# Fitting a nanobody to the flagellar protein FliT, one substitution at a time

The most distinctive residue of this site is a phenylalanine near the end of one of the target's helices, just before a short loop. It is a broad, greasy, aromatic surface, and most of its neighbors in the site are either aliphatic or polar. The target is the flagellar protein FliT, from a hydrothermal vent metagenome, and the sequence used here may be one domain of it. In well-studied bacteria, FliT is a chaperone for the protein that caps the flagellar filament.

Target sequence: MNAMARETQWQNIMQMTEQLRELSTQEDWQKMNEVSTQRQIKLEHFFASSVAESEVELVAEGIQKILHSDQILMQISQKQKQQISSEVQKISSGRQAVKAYGQFKNA

The binder is a nanobody, a single antibody domain that reaches its target mainly through three loops, CDR1, CDR2 and CDR3. Residues are numbered sequentially along each chain, not by an antibody scheme.

Starting nanobody: QVQLQESGGGLVQAGGSLRLSCAASGYTVSDLLNGWYRQAPGKEREFVAAILSNGQTIYADSVKGRFTISRDNAKNTVYLQMNSLKPEDTAVYYCAALDLRAPGGGYWGQGTQVTVSS

This is the structural model for those sequences.
């Protein structure tokens, strides 16, 4: 694997990470799923080989950015999931959901 | 629901050692990345160490030779052995896991305080 191909692979992963942040603010969840899946494939390909010493700083910095970005995406996703659960509880049969929630609270 | 639980933090004198643990629940720990970050008051969160899916470890320059990251995939637990601690290592230490199966697949623990006294 030549250095130029590896560096380009990493740059593509980082671009996709930025794209996921943009898509989350636009609430384009379908496109986010598509991009996330493709990023996973590219990450798996990149890490199929060892990280060279010359790549360590680039990779360590990029991993930190990925983790920061993904924390933001998780917070947004969690908030939206809570809103959906609340709406379902109000509209559909809420007794089973309220009972299950109560069991977790008492545990 | 995925949770990361850190333990092992505390107060230690400079030159001392601590071992942090991070237990994951709810998912198999990511095949790609497990790591530790730290944040001192008024500073940005910074990278400390990571262990990649192939078992390779990488470290920030400031901790190289003093800290060792390891992972037990069967227990979904990541460890950080910290030796030769210095006052500048004082921070809240966060473990992280990256699961790429869903959008926002990065997870953080709540943090554990490490305080190194001179």
């Amino acid at each position: 694997m030549n250095a130029m191909a590896r560096e380009t692979q990493w740059q593509n992963i980082m671009q996709m990470t930025e794209q996921l942040r943009e898509l989350s603010t636009q609430e384009d969840w379908q496109k986010m799923n598509e991009v996330s899946t493709q990023r996973q494939i590219k990450l798996e390909h990149f890490f199929a080989s060892s990280v060279a010493e010359s790549e360590v700083e680039l990779v360590a910095e990029g991993i930190q950015k990925i983790l920061h970005s993904d924390q933001i995406l998780m917070q947004i996703s969690q908030k939206q999931k809570q809103q959906i659960s609340s709406e379902v509880q109000k509209i559909s049969s809420g007794r089973q959901a309220v009972k299950a929630y109560g069991q977790f609270k008492n545990a | 629901q995925v949770q990361l639980q850190e333990s092992g933090g505390g107060l230690v004198q400079a030159g001392g050692s601590l071992r942090l643990s991070c237990a994951a629940s709810g998912y198999t720990v990511s095949d790609l990345l497990n790591g530790w970050y730290r944040q001192a008051p008024g500073k940005e969160r910074e990278f400390v160490a990571a262990i990649l899916s192939n078992g390779q470890t990488i470290y920030a320059d400031s901790v190289k030779g003093r800290f060792t990251i390891s992972r037990d995939n069967a227990k979904n637990t990541v460890y950080l052995q910290m030796n030769s601690l210095k006052p500048e290592d004082t921070a809240v230490y966060y473990c992280a896991a990256l699961d790429l199966r869903a959008p926002g697949g990065g997870y953080w623990g709540q943090g554990t305080q490490v305080t190194v006294s001179s």

The phenylalanine is the target's F47. The nanobody has an F47 of its own, in its framework, so the owner is always stated below. In the starting design, L52 of CDR2 lay against the target's F47 and V51, L33 of CDR1 touched I63, and I58 of CDR2 met V56. CDR3 covered another stretch, with A96 and L98 on L67 and L100 on L43. Around these greasy contacts the target also offers polar and charged groups, among them Q40, E44, Q64 and D70.

Both the structures and the verdicts below are computed: a structure prediction model's rating of each interface stood in for any laboratory measurement. Each design was compared with the parent, the best design up to that point.

## I58->T

The substitution I58->T, in CDR2, made the modelled interaction much weaker. In the parent, I58 rested on the target's V56, one greasy side chain against another. With T58 the model found no clear placement for the nanobody, so there were no new contacts to read. A likely reason is that threonine is smaller and more polar, and so a poorer partner for a valine. The parent stayed as it was.

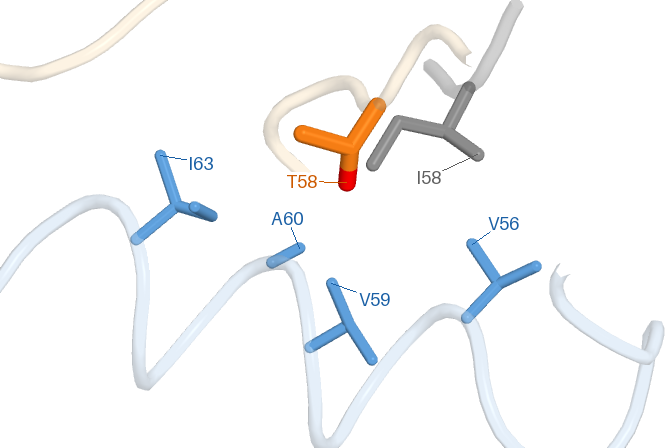
Close-up of I58->T with the target's V56, V59, A60 and I63; the old side chain is gray, the new one orange and the target's residues blue. Throughout, dashed lines are the polar contacts of just the one model drawn; only those that persist from model to model count as bonds in the text.

## Q56->R

Q56->R, also in CDR2, was predicted to be strongly harmful. The side chain of Q56 had hydrogen-bonded to the backbone of the target's V51 and lain against that residue. Arginine is longer and positively charged, and the model could not place the resulting complex with any assurance. The added size and charge may not have suited this spot, though without a reliable structure that remains a guess. The parent was kept.

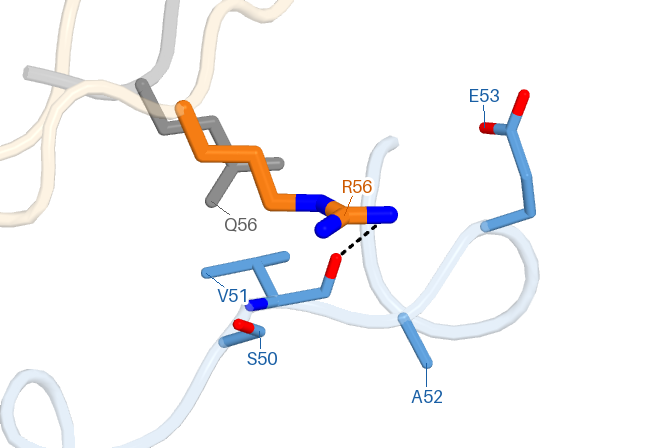
Close-up of Q56->R with the target's S50, V51, A52 and E53.

## L52->S

With L52->S, the design was less likely to bind, by the model. L52 had touched both F47 and V51 of the target. S52 kept only the contact with F47, and the whole nanobody settled somewhat differently. Two contacts appeared elsewhere: the side chain of N54 hydrogen-bonded to the backbone of the target's F47, and L100 met R39. These evidently did not make up the difference. Serine is small and polar, so it probably gave the greasy pair less to hold. The parent was unchanged.

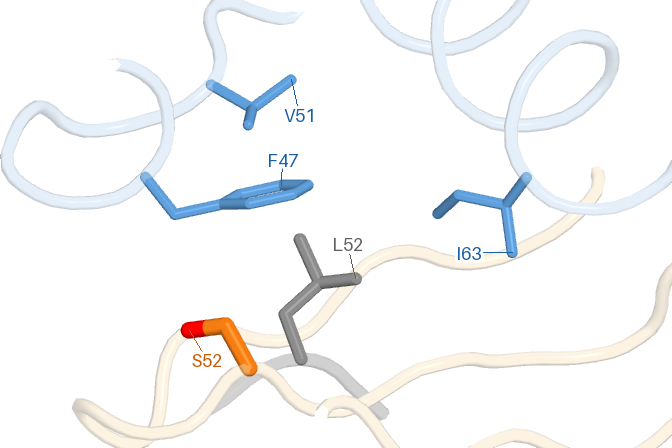
Close-up of L52->S with the target's F47, V51 and I63.

## L33->R and L52->P

Together, L33->R in CDR1 and L52->P in CDR2 sent computed binding down sharply. The first replaced a greasy residue that touched the target's I63 with a charged one; the second put a rigid proline where leucine had met F47 and V51. No dependable placement emerged. A positive charge facing I63 could plausibly have hurt, but the two substitutions came as a pair, and their shares cannot be separated. The parent carried on.

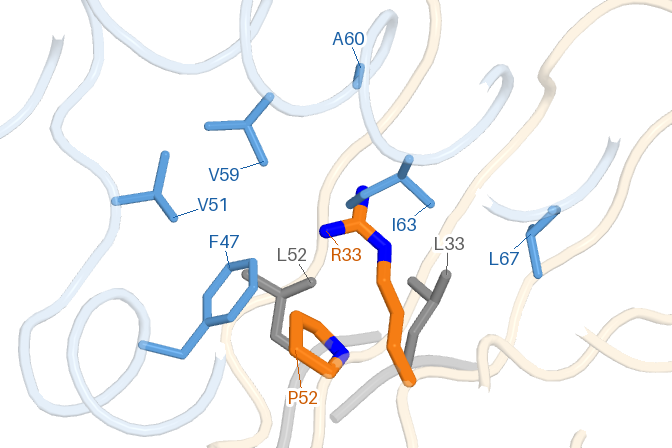
L33->R and L52->P laid onto the earlier design's pose, with the target's F47, V51, V59, A60, I63 and L67.

## L33->I

L33->I was predicted to be beneficial. Where L33 had touched only the target's I63, I33 reached both I63 and F47. CDR3 also gained contacts: the backbones of D99 and L100 hydrogen-bonded to Q40, and L100 met E44. Isoleucine is as greasy as leucine but branches closer to the backbone, a shape that may have fitted better between the two target residues. This design became the new parent.

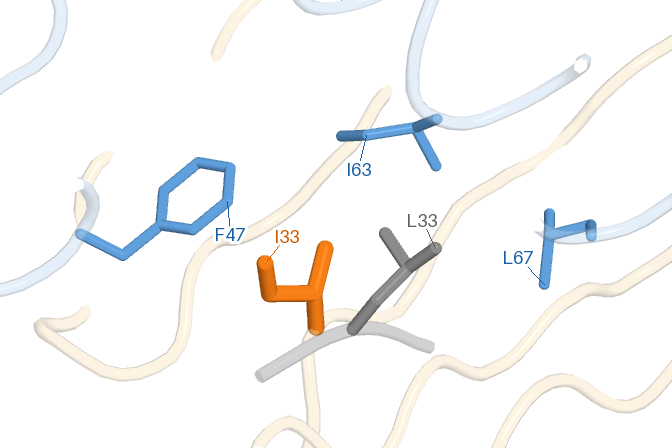
Close-up of L33->I with the target's F47, I63 and L67.

## A102->L and G106->K

The pair A102->L and G106->K, both in CDR3, was predicted to be strongly deleterious. In the parent, A102 made a backbone hydrogen bond to the target's Q40, while G106 lightly brushed L67 and D70. Two tiny residues became two large ones, and the model no longer gave a trustworthy arrangement. Crowding is a reasonable suspicion, but this design cannot say which position was responsible. The parent remained in place.

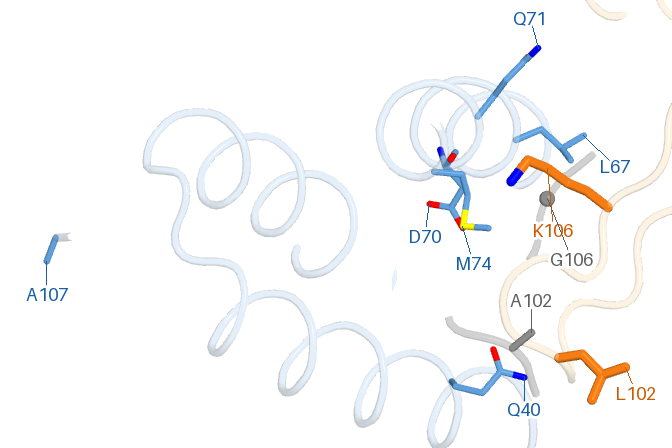
Close-up of G106->K and A102->L with the target's Q40, L67, D70, Q71, M74 and A107.

## I33->P

I33->P left the design far less likely to bind, by the model. I33 had sat against the target's F47 and I63; P33 only grazed F47, and the nanobody shifted on the surface. The side chain of Y37 lost its hydrogen bond to the backbone of A60, K64 lost its salt bridge with E53, and the backbone of D99 let go of Q40. New CDR3 contacts with R39 and Q40 did not compensate. Proline's rigid ring probably disturbed the CDR1 backbone as well as shrinking the greasy contact. The parent was retained.

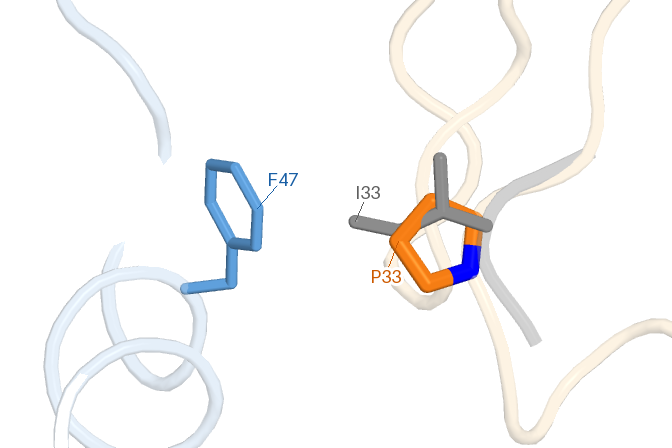
Close-up of I33->P, with the old binder laid onto the new pose, and the target's F47.

## L52->I and G105->D

L52->I in CDR2 and G105->D in CDR3, made together, weakened the modelled interaction. I52 still touched the target's F47 and V51, just as L52 had. D105 came near D70, M74, K105 and N106 without settling firmly on any of them. P103 gained contacts with S36 and Q40, while L100 lost L43. One possible cost was the new negative charge near the target's D70, also negative, although K105 was close too. The pairing leaves the blame unassigned, and the parent stood.

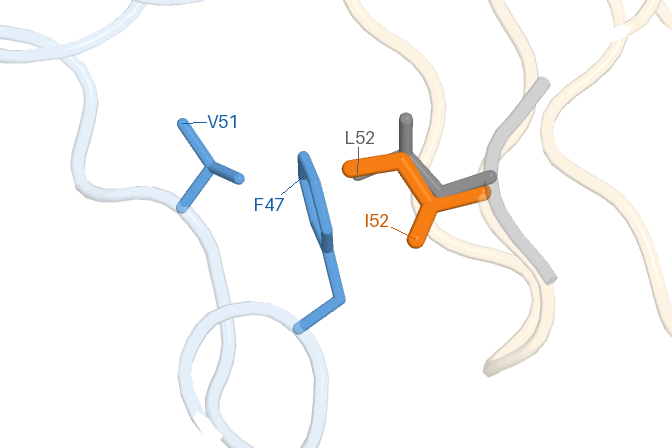
Close-up of L52->I with the target's F47 and V51.

## L52->V and A102->I

Computed binding also went down with L52->V and A102->I. V52, shorter than leucine, kept the target's F47 but lost V51, though I58 picked up a contact with V51. In CDR3, I102 gave up the backbone hydrogen bond to Q40 and merely skimmed S36 and R39. The backbone bonds of D99 and L100 to Q40 disappeared too, as did the contact between L100 and E44. The bulkier residue at 102 may have pushed CDR3 away, but V52 changed at the same time. The parent did not change.

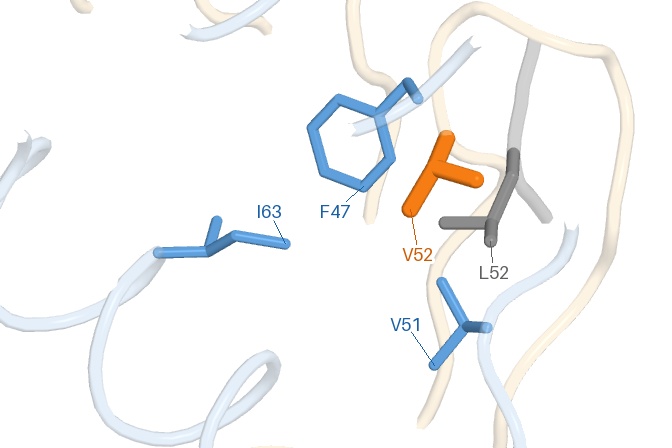
Close-up of L52->V with the target's F47, V51 and I63.

## G106->A

G106->A was predicted to be neutral. G106 had only brushed the target's L67 and D70, whereas A106 rested on both. Other contacts were traded: N54 bonded to the backbone of F47, A96 met L67 and P103 met S36, while Y37 lost the A60 backbone, D99 lost Q40 and L100 lost E44. Gains and losses may simply have balanced. With no clear advantage, the substitution was not carried forward.

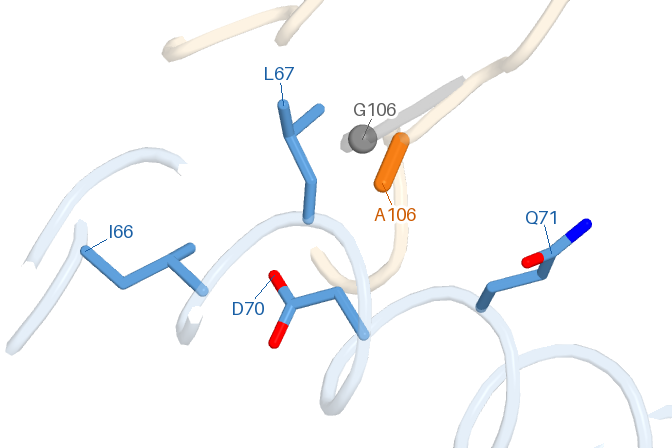
Close-up of G106->A with the target's I66, L67, D70 and Q71.

## I33->T and P103->V

The combination of I33->T in CDR1 and P103->V in CDR3 was predicted to be harmful. T33 hardly reached the target's I63 and lost F47 altogether. V103, in contrast, gained a proper contact with S36, where P103 had only skimmed S36 and Q40. The more polar threonine was probably a poor match for I63 and F47, but the effect of V103 cannot be judged separately. The parent was kept.

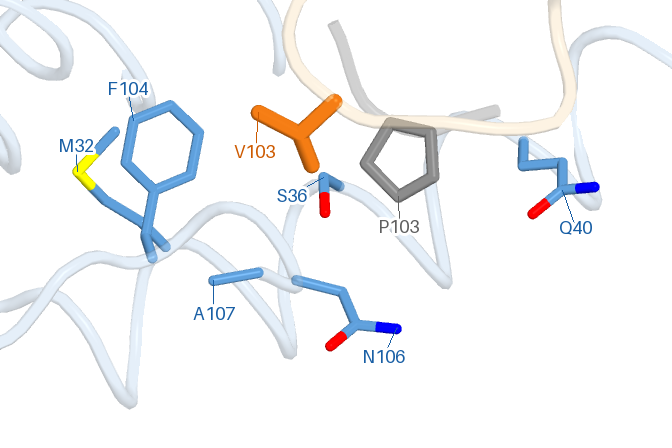
Close-up of P103->V with the target's M32, S36, Q40, F104, N106 and A107.

## P103->F

P103->F made the design more likely to bind, by the model. P103 had lightly touched the target's S36 and Q40. F103 spread over L20, S36, R39, D70, L73 and M74, and W108 of the framework gained a contact with Q64. The large aromatic ring probably helped by covering greasy surface from L20, L73 and M74 that the proline had not reached. This design became the parent.

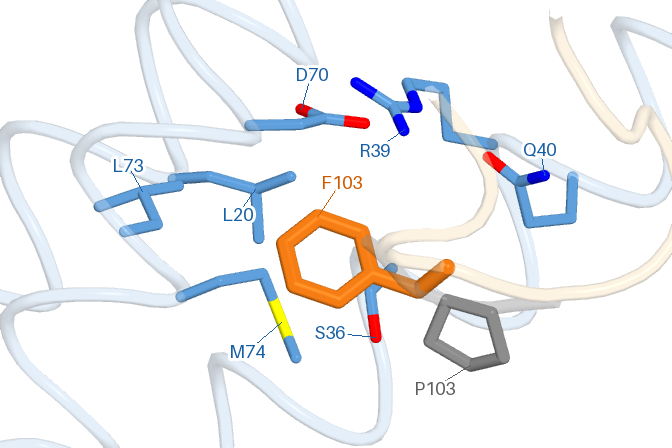
Close-up of P103->F with the target's L20, S36, R39, Q40, D70, L73 and M74.

## A102->T

A102->T was predicted to be harmless, with no real gain either. The backbone hydrogen bond from A102 to the target's Q40 was gone, and T102 only skimmed that residue. L100 lost E44, while L98 gained I66 and F103 gained Q40. That one backbone bond therefore seems dispensable in the model, perhaps because neighboring contacts made up for it. The parent was left alone.

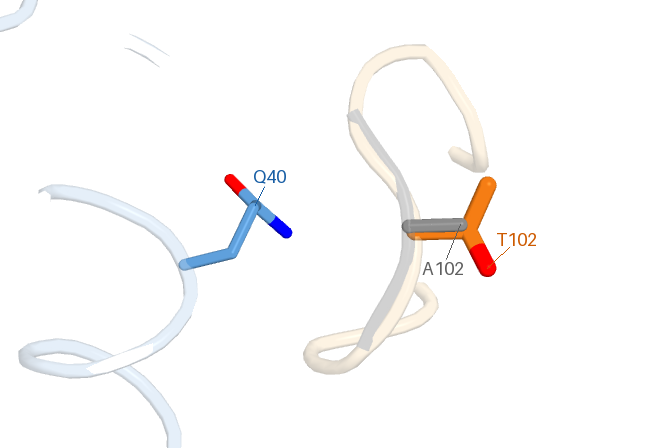
Close-up of A102->T with the target's Q40.

## G106->M

G106->M caused a large drop in computed binding. M106 lay against the target's L67 and Q71, where G106 had barely met L67. Yet I33 lost I63, the side chain of Y37 lost its bond to the backbone of A60, and the backbone of L100 lost Q40. R101 gained a backbone hydrogen bond to Q40, with little apparent benefit. Methionine's bulk probably crowded the interface, buying a local contact at the expense of several others. The parent survived unchanged.

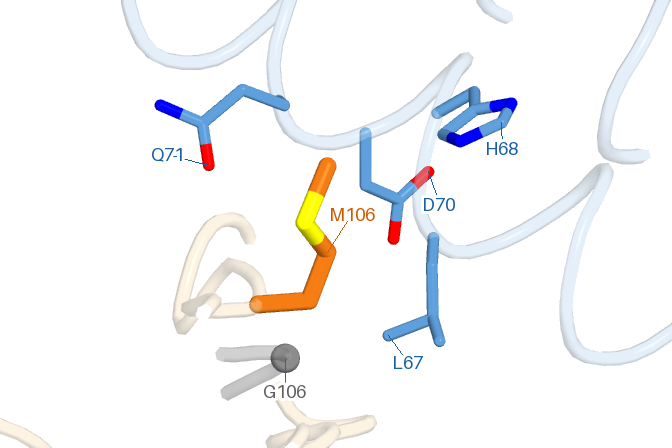
Close-up of G106->M with the target's L67, H68, D70 and Q71.

## A96->T and R101->H

A96->T and R101->H, both in CDR3, together strengthened the modelled interaction. A96 had scarcely touched the target's L67, and T96 rested on it. R101 had only skimmed Q40 and E44, while H101 hydrogen-bonded to E44 and lay against it. F103 added Q40 to its contacts; L100 gave up E44, and A102 its backbone bond to Q40. The polar histidine's new bond to acidic E44 is a plausible contributor, but the two substitutions were never tested apart. This design became the parent.

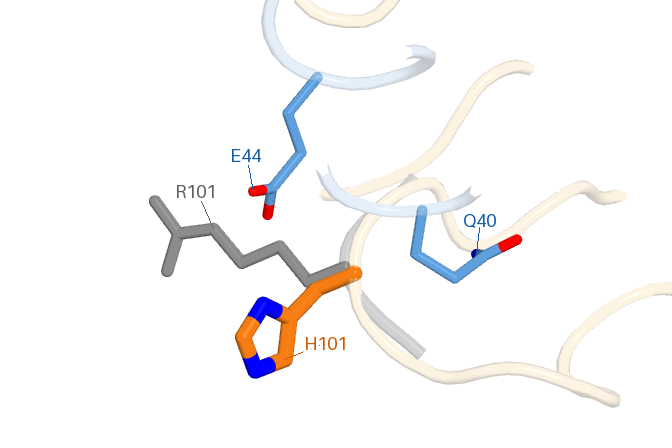
Close-up of R101->H with the target's Q40 and E44.

## Y59->L

Y59->L, in CDR2, left the prediction essentially where it was. Y59 had sat at the margin, only just near the target's V56, and L59 did the same. With so little contact before or after, the identity of this side chain probably mattered little. The parent was kept.

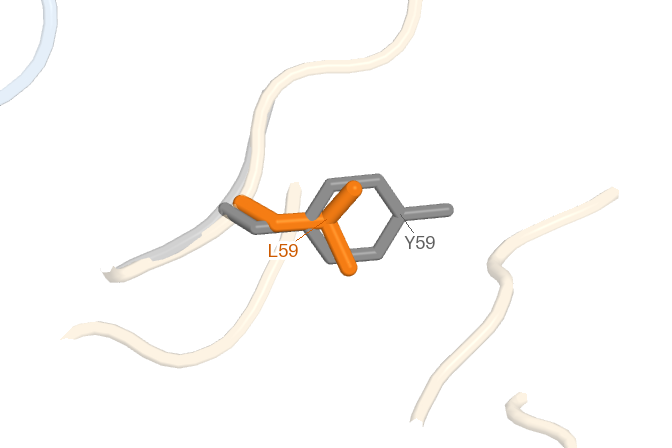
Close-up of Y59->L, with no target residue near enough to be drawn.

## L100->K and H101->R

L100->K and H101->R, neighbors in CDR3, were jointly predicted to be deleterious. L100 had touched the target's F47 and made a backbone hydrogen bond to Q40; K100 formed a salt bridge with E44 instead. H101 had bonded to E44, but R101 only brushed Q40. F103 also lost L20, R39 and Q40, gaining M32. The new salt bridge probably did not repay the lost greasy and polar contacts, though the two changes cannot be untangled. The parent stood.

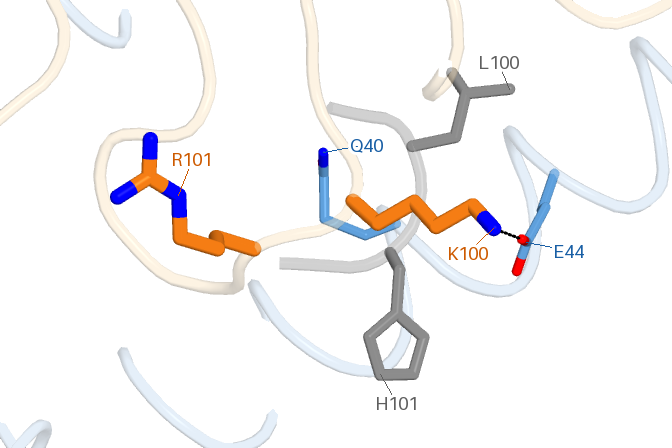
Close-up of L100->K and H101->R, with the old binder laid onto the new pose, and the target's Q40 and E44.

## The final design

The best design overall carried L33->I, P103->F, A96->T and R101->H. By the model it was far more likely to bind than the starting nanobody, and its interface was predicted with confidence. Whether it binds in reality is unknown.

Final nanobody: QVQLQESGGGLVQAGGSLRLSCAASGYTVSDLINGWYRQAPGKEREFVAAILSNGQTIYADSVKGRFTISRDNAKNTVYLQMNSLKPEDTAVYYCTALDLHAFGGGYWGQGTQVTVSS

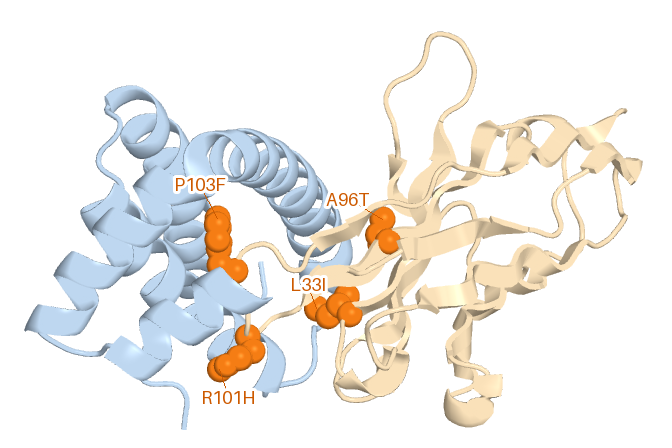
The whole final complex, target pale blue and binder pale orange, with the side chains that differ from the start as orange spheres.

## What this target wants from a binder

The predictions favored a greasy center. At position 33 they preferred isoleucine, which met the target's F47 and I63. Proline there did much worse, and the designs with arginine or threonine also fell, though each carried a second change. At 52, leucine outdid every alternative tried, but only serine was tested alone. At 58, isoleucine on V56 was clearly preferred to threonine.

In CDR3, position 103 rewarded a large aromatic side chain that could spread across L20, L73 and M74. Histidine at 101, facing E44, and threonine at 96, on L67, looked favorable as a pair. Leucine at 100 seemed worth keeping, since its replacement by lysine came with a weaker prediction, again in a double change.

Polar contacts mattered as well. Glutamine at 56, bonded to the backbone of V51, was much preferred to arginine. Position 106 tolerated alanine but not methionine, so small residues appeared safest there. Position 102 accepted threonine, while larger greasy residues appeared only in weaker double changes. Position 59 seemed free to vary.

The predictions therefore advised against polar or charged residues at the greasy center, proline at 33, and bulk at 106. They also cautioned against judging a substitution by its own new contacts alone: M106 and K100 both gained some, in designs that fared worse overall.